The target was a SUKH-3 immunity protein from a toxin-antitoxin system of the Pseudonocardiaceae. The site comprised a helical face, the neighboring strands and a glycine-containing loop, and the binder was a 119-residue nanobody. All structures and binding effects here were predicted by a model, and experiments might show otherwise.

Target sequence: MSTEAIALDRLAVLREAGWQFLPVIDEGGELTELRGVRAWPTGHADALLVRDATDAAGLRCDANGGVVWQREGGLPEVIDGLLTLPPPDAPGAPRLVRGRAPNGLWVP

Starting nanobody: EVQLVESGGGLVQPGGSLRLSCAASGFTSILVYLSWVRQAPGKGLEWVATISVALGKIDYVDSVKGRFTISRDNAKKSLYLQMNSLRAEDTAVYYCAKSRGKRGRFDSRGQGTLVTVSS

Modelled complex:
């Protein structure tokens, strides 16, 4: 299975898991990135930024915009990281704030 | 090096079905749209359906909604158009096209496959 096909499969898994996606279009009308978000009842949000099958970033923010988990790299690895995160209120969920979410990824 | 190769066209009676295929390769980005467009004899190009490769989001022109289904097999890099309840007005050369903008300017398109709906 090609790298592209693996990445697309992982995106489909996220869509079926309830993630919402927004295409980002530049001034010339071309698709430049894809943004995904999943909100939790606790006020936490998980976010994904995709520029290519090999250039992606994911994070989890708490209700105050504090980043408690993040990963960058290839899209399958980033998505696998997001899919293995426990619910924010579950045992083992990351809780230590490591920074602030970028403005573009914080607000869906 | 983008390559789009359509197949599956033919002669079919009204009310019949056909499935078109498009082998689509030579582009590396997943941030693209794939579309079916068609050209009836003596007419301009008409957009038929689009799928977002990354999102699987689908849209159709109103005249084919409920009759045509666009889909993609990511592993085979193939785009499909299942055409049911065909009508004479569906007669056209069907093209597979790639774009980076939704329903926008197509950067690439194949050679086409002819669909004739005739009794």
């Amino acid at each position: 299975m090609s790298t592209e096909a693996i990445a697309l499969d992982r995106l489909a898994v996220l869509r079926e898991a309830g993630w919402q996606f927004l295409p980002v279009i530049d001034e010339g009308g071309e698709l430049t990135e894809l943004r995904g978000v999943r909100a939790w009842p606790t006020g936490h949000a998980d976010a994904l930024l995709v520029r290519d099958a090999t250039d992606a970033a994911g994070l989890r923010c708490d209700a105050n915009g504090g980043v408690v988990w993040q990963r960058e790299g290839g899209l399958p690895e980033v998505i696998d990281g997001l899919l293995t995160l426990p619910p924010p209120d579950a045992p083992g969920a990351p809780r230590l704030v490591r920074g602030r979410a970028p403005n573009g990824l914080w607000v869906p | 090096e983008v390559q789009l190769v359509e197949s599956g066209g033919g002669l079919v009676q009204p009310g019949g079905s056909l499935r078109l295929s498009c082998a689509a390769s030579g582009f590396t980005s997943i941030l693209v749209y794939l579309s079916w467009v068609r050209q009836a004899p003596g007419k301009g190009l008409e957009w038929v359906a689009t799928i977002s490769v990354a999102l699987g989001k689908i849209d159709y022109v109103d005249s084919v909604k409920g009759r045509f289904t666009i889909s993609r097999d990511n592993a085979k890099k193939s785009l499909y158009l299942q055409m049911n309840s065909l009508r004479a007005e569906d007669t056209a050369v069907y093209y597979c096209a790639k774009s980076r903008g939704k329903r926008g300017r197509f950067d690439s398109r194949g050679q086409g496959t002819l669909v004739t709906v005739s009794s």

Numbering ran sequentially along each chain, not by an antibody scheme. Both chains had a leucine at position 31. Each step was made from, and compared with, the working design, meaning the best so far.

## Step 1: Y33Q, L55F, G56Y

In the starting nanobody, Y33 (CDR1) rested against target L31. In CDR2, L55 contacted target F21 and L34 and hydrogen-bonded through its backbone to target R15, which G56 grazed. For this variant, binding was expected to be far weaker than the working design's. No reliable complex emerged. Two new aromatic rings may have crowded CDR2, although the loss of the Y33 ring could also have been responsible.

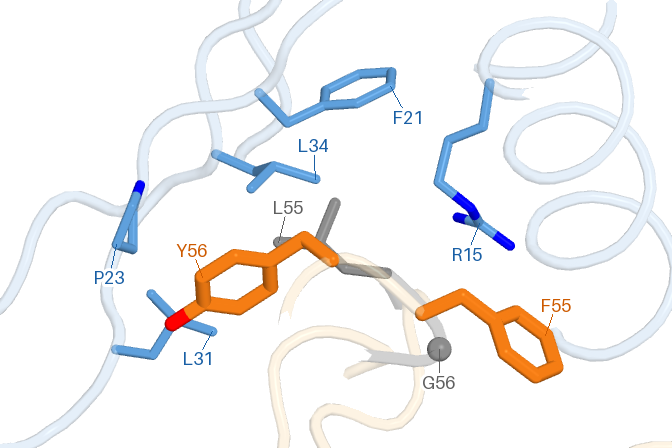
Binder L55F and G56Y with target R15, F21 and L34, showing old side chains in gray, new ones in orange and target residues in blue. Throughout, dashed lines are the polar contacts of just the one model drawn; only those that persist from model to model count as bonds in the text.

## Step 2: L31W, Y33E, R100G

Binder L31 (CDR1) nestled among target L31, T32, E33, L34 and R51, and Y33 touched target L31. R100 (CDR3) formed a salt bridge with target E30 and hydrogen bonds with the backbone of target L31. These replacements were expected to lower affinity sharply. The nanobody could not be placed with confidence. Removing a positive charge and adding a negative one near an acidic loop probably disfavored binding, and tryptophan may have been too bulky.

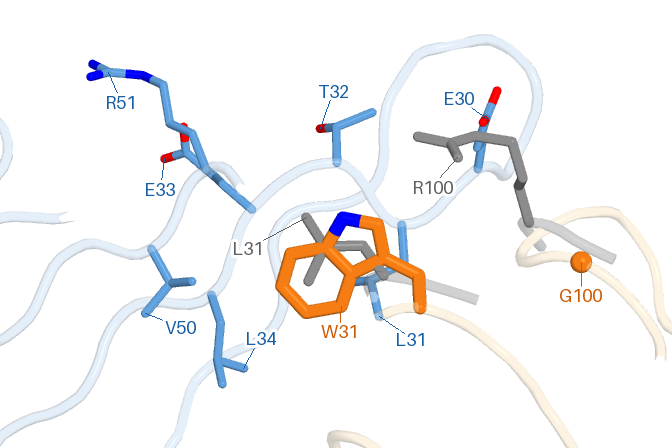
Binder L31W and R100G with target E30 through L34, V50 and R51.

## Step 3: L31Q, R100L

This step changed binder L31, seated against target residues 31 to 34, and R100, the partner of target E30, while sparing Y33. In the model, the pair hurt binding greatly. No dependable pose was found. Glutamine presumably suited the leucine's packing site poorly, while leucine at 100 could form neither a salt bridge nor side-chain hydrogen bonds.

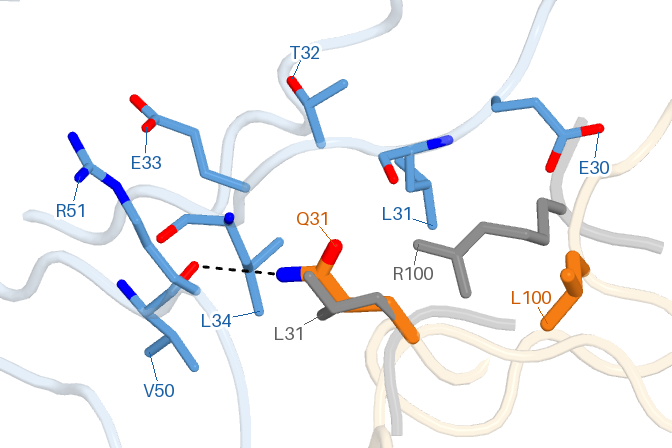
Binder L31Q and R100L beside target E30 through L34 and R51.

## Step 4: I30T, R100Q

Binder I30 (CDR1) lay against target E4, L8 and A53, and R100 engaged target E30 and L31. The variant was predicted to bind far more weakly than the working design. Its placement was uncertain. Reduced hydrophobic bulk against the helix, the lost charge, or both could have accounted for this.

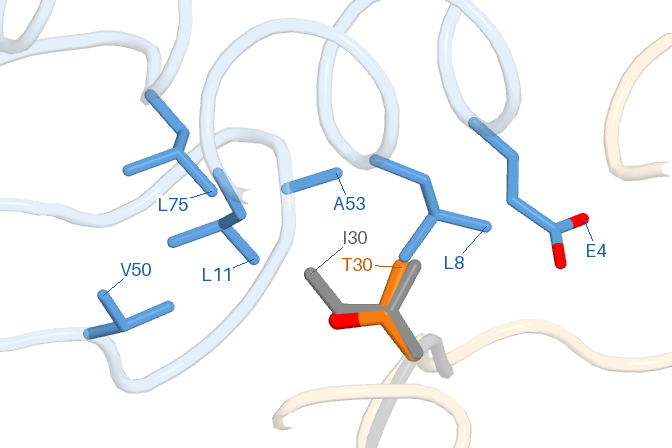
Binder I30T, superimposed on the earlier design's pose, with target E4, L8, L11 and A53.

## Step 5: S52M, A54P, G56L

In CDR2, S52 made no consistent contact, the A54 backbone hydrogen-bonded to target R15, and G56 brushed that arginine. The replacements were expected to raise affinity greatly, and the variant became the working design.

M52 now reached target P23 and L31, and P54 kept the R15 bond while meeting target L34. L56 remained marginal. Binder I30 gained contact with target D52, whereas L55 lost its bond to target R15. Fuller coverage of the hydrophobic strand surface, perhaps with stiffening of CDR2 by proline, was the likely benefit, but no single replacement could be credited.

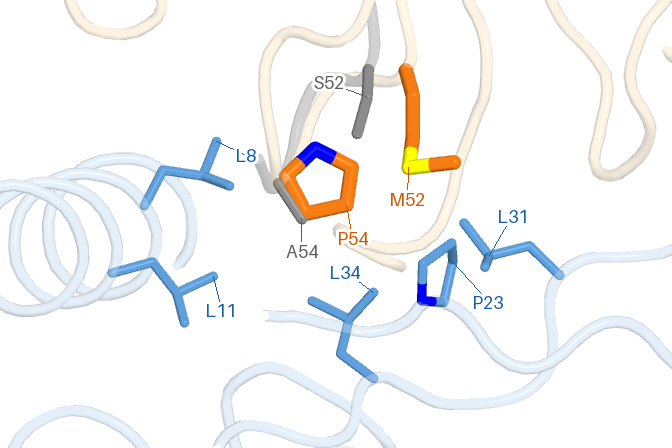
Binder A54P and S52M with target L8, L11, P23, L31 and L34.

## Step 6: I30P, L56Y

Binder I30 contacted target E4, L8, D52 and A53, while L56 skimmed target R15. When modelled, this pair hurt binding severely. P30 retained only target L8 and A53, and Y56 found no stable partner. Binder F27 settled against target E4, but P54 lost its bond to target R15. Proline probably filled the isoleucine's space incompletely and may have distorted CDR1.

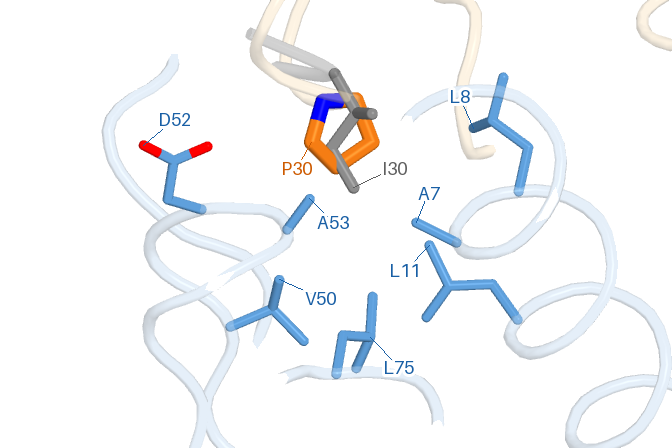
Binder I30P with target L8, L11, D52 and A53.

## Step 7: M52S, R100K

Binder M52 covered target P23 and L31, and R100 lay against target E30 while bonding to the backbone of target L31. For this variant, far weaker binding was expected. No credible pose resulted. Serine presumably gave up the methionine's packing, and lysine, although positive, lacked the hydrogen-bonding geometry of arginine. Their effects could not be separated.

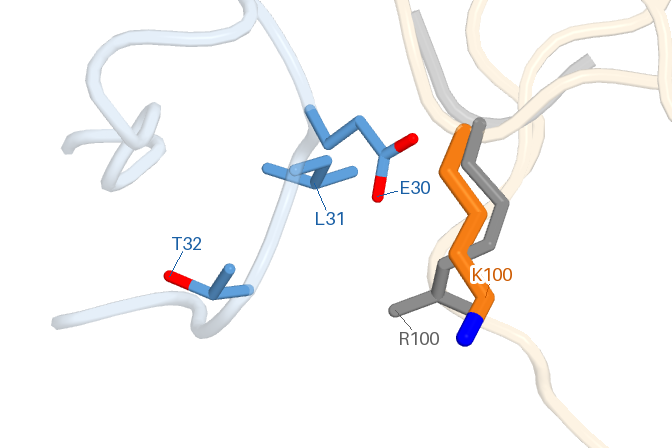
Binder R100K with target E30, L31 and T32.

## Step 8: V32F, Y33R, V53G

Binder V32 lightly touched target L31, Y33 rested on it, and V53 met target L8. The replacements were predicted to reduce affinity greatly. The binding geometry was unresolved. Glycine removed a side chain facing the helix and may have loosened CDR2, while added bulk and charge may have disturbed CDR1.

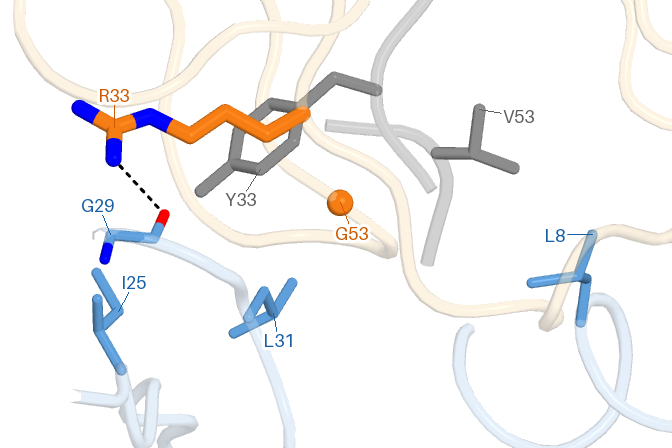
Binder Y33R and V53G with target L8, I25, G29 and L31.

## Step 9: T28D, L31F, Y33L

Binder T28 grazed target E4 and D52, binder L31 contacted target residues 31 to 34 and R51, and Y33 touched target L31. Evaluated computationally, the combination hurt binding badly. No trustworthy complex was obtained. Aspartate may have been repelled by its acidic neighbors, and hydrophobicity without the original shapes may not have sufficed at 31 and 33.

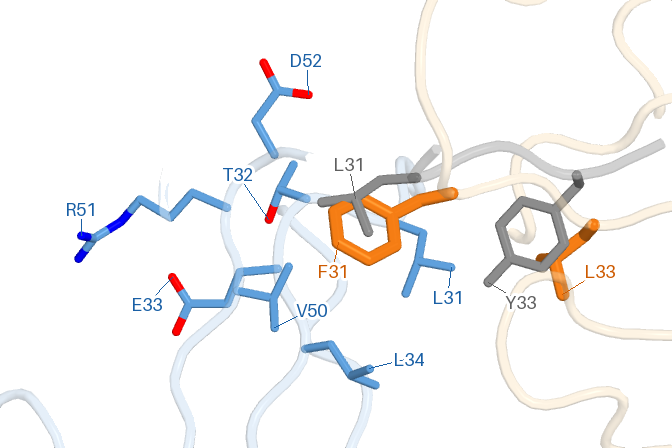
Binder L31F and Y33L with target L31 through L34, R51 and D52.

## Step 10: T28K, M52I, K102Q

Binder M52 lay on target P23 and L31, whereas T28 only brushed target E4 and D52, as K102 did target G29. Binding was expected to be weaker than the working design's.

I52 scarcely reached target L31, K28 grazed target D52, and Q102 had no lasting contact. Binder R100 shifted toward target G28 and G29, losing its packing with target E30 and its backbone pairing with target L31. Binder I30 left target D52, although L55 regained its bond to target R15. The shorter, branched isoleucine plausibly lacked methionine's reach, but the CDR3 shift may also have contributed.

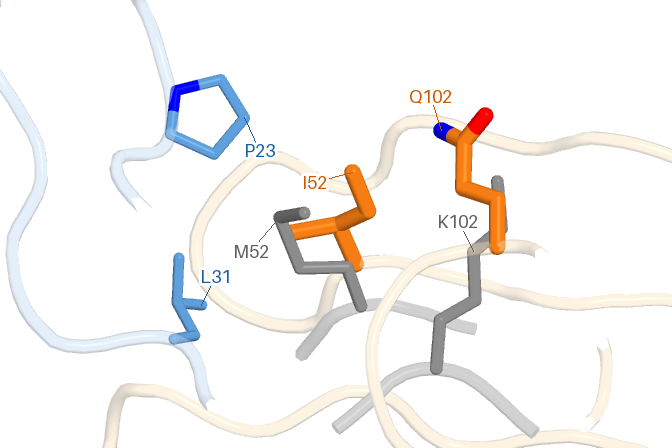
Binder M52I and K102Q with target P23 and L31.

## Step 11: F27W, Y33R

Binder F27 made slight contact with target E4, and Y33 leaned on target L31. These replacements were expected to lower affinity.

W27 had no stable contact, and R33 hydrogen-bonded to the backbone of target G29. Binder K98 gained a salt bridge to target E30 and R100 a bond to target G28, but binder D107 came near the like-charged E30. Binder L31 and P54 both lost target L34, and I30 lost target D52. The new polar contacts apparently did not offset the repulsion and lost packing.

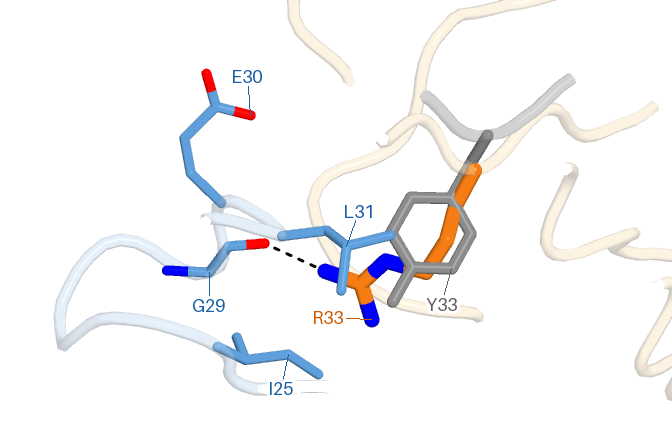
Binder Y33R with target I25, G29, E30 and L31.

## Step 12: L31E, V32A, Y33F

All three original residues touched target L31, V32 only faintly, and binder L31 also met target T32, E33, L34 and R51. In the prediction, replacing them hurt binding greatly. The nanobody had no well-defined placement. Burying glutamate beside target E33 was a plausible cause, though it was not tested alone.

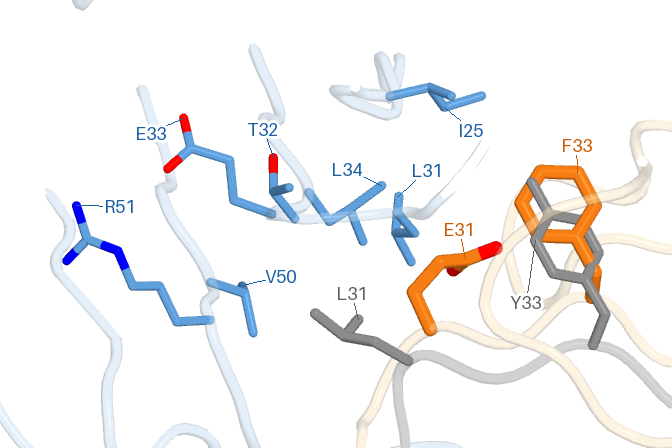
Binder L31E and Y33F with target I25, L31 through L34 and R51.

## Step 13: V53L, P54F

Binder V53 contacted target L8, while P54 touched target L34 and bonded to target R15. This variant was expected to bind far more weakly than the working design. No reliable pose was available to explain why, but the larger side chains may have overfilled the space between helix and strand.

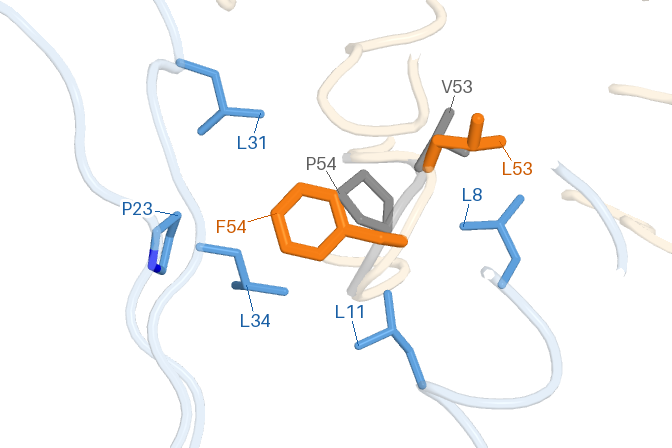
Binder P54F and V53L with target L8, L11, P23 and L34.

## Step 14: F27I, L31H, R100L

Binder F27 skimmed target E4, binder L31 sat against target residues 31 to 34 and R51, and R100 engaged target E30 and L31. The replacements were predicted to lower affinity steeply. The complex could not be modelled confidently. As in step 3, a more polar residue at 31 combined with leucine at 100 probably weakened two central contacts.

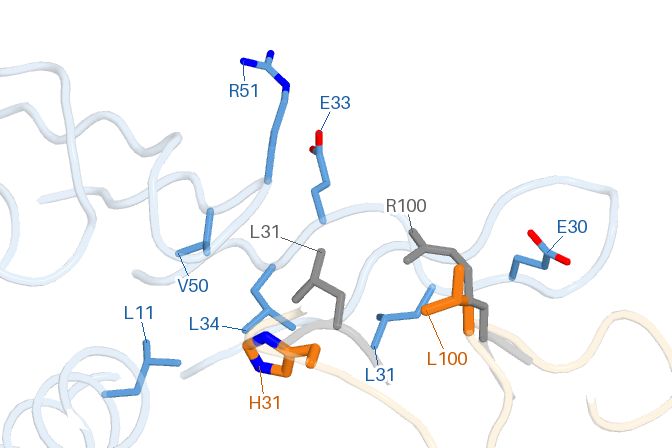
Binder L31H and R100L, overlaid on the earlier design's pose, with target E30, L31, E33, L34 and R51.

## Step 15: P54I, G101Y, R105S

Binder P54 contacted target R15 and L34. In CDR3, G101 grazed target G29 and E30, and R105 formed a salt bridge with E30. When modelled, the replacements hurt binding greatly.

I54 met target L11 and L34 but lacked the R15 bond, and binder L31 lost target L34. Y101 lay against target G29 and E30, while S105 made no steady contact. The lost salt bridge or a displacement of CDR2 and CDR1 may have outweighed the added packing.

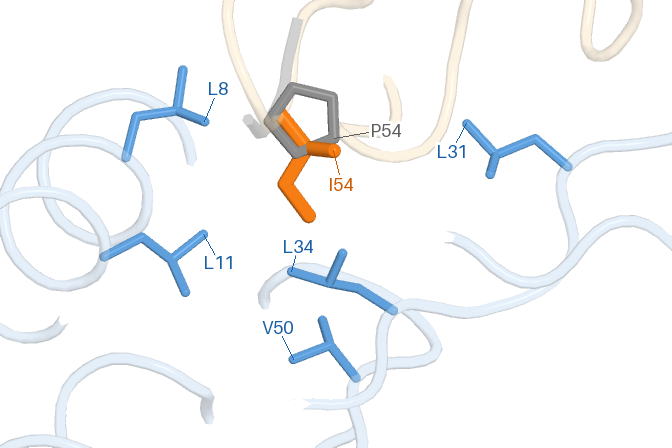
Binder P54I with target L8, L11, L31, L34 and V50.

## Step 16: G101N, R105P

This step again replaced binder G101, at the edge of target G29 and E30, and R105, paired with E30. Binding was expected to be stronger than the working design's, and both replacements were kept.

N101 hydrogen-bonded to the backbones of target G28 and G29 and rested against G29 and E30. P105 had no consistent contact. The small amide probably suited the exposed backbone of this glycine pair, although proline may also have helped shape CDR3. The R105 salt bridge was dispensable here, suggesting that other changes contributed to the decline in step 15.

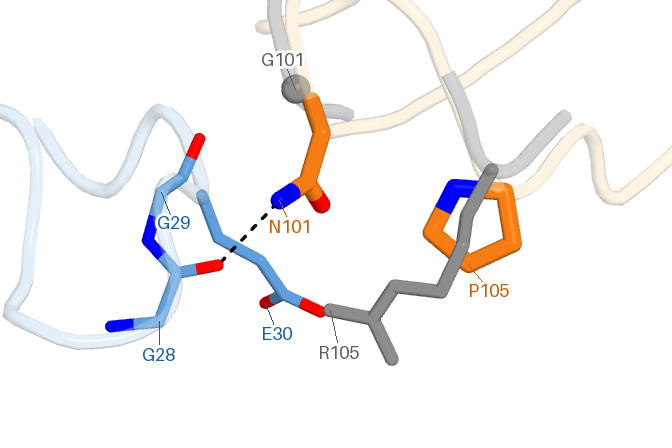
Binder G101N and R105P with target G28, G29 and E30.

## Final design and target preferences

The best design overall came from step 16 and carried S52M, A54P, G56L, G101N and R105P. It was predicted to bind far better than the starting nanobody, with moderate confidence in the modelled interface.

Final sequence: EVQLVESGGGLVQPGGSLRLSCAASGFTSILVYLSWVRQAPGKGLEWVATIMVPLLKIDYVDSVKGRFTISRDNAKKSLYLQMNSLRAEDTAVYYCAKSRNKRGPFDSRGQGTLVTVSS

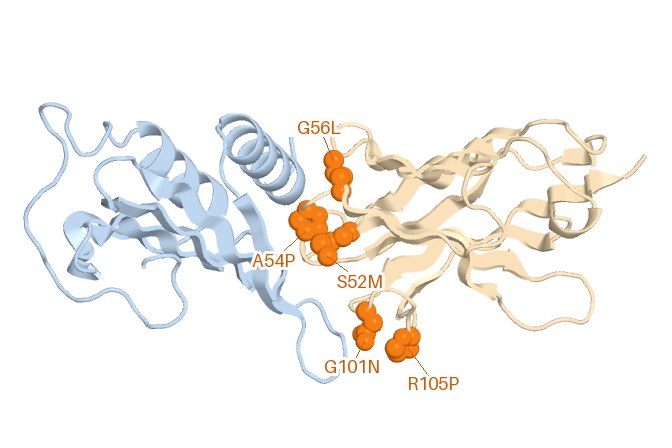
The final complex, with the target in pale blue, the binder in pale orange and side chains differing from the start as orange spheres.

The predictions favored a closely fitted hydrophobic center. Binder I30 and V53, with framework N74, covered target L8, while binder L31 and Y33 met the target segment around L31. Long, flexible M52, compact P54 and aliphatic L55 covered target F21, P23, L31 and L34. At the rim, the predictions favored hydrogen bonds: the backbone at binder position 54 to target R15, arginine at 100 to the backbone of target L31, and a small amide at 101 to target G28 and G29.

The predictions disfavored variants with polar or aromatic residues at binder position 31, threonine or proline at 30, shorter side chains at 52, bulky ones at 54, or replacements of Y33, V53 or R100. Because replacements were always made in groups, these preferences were inferred from combinations and were not established position by position.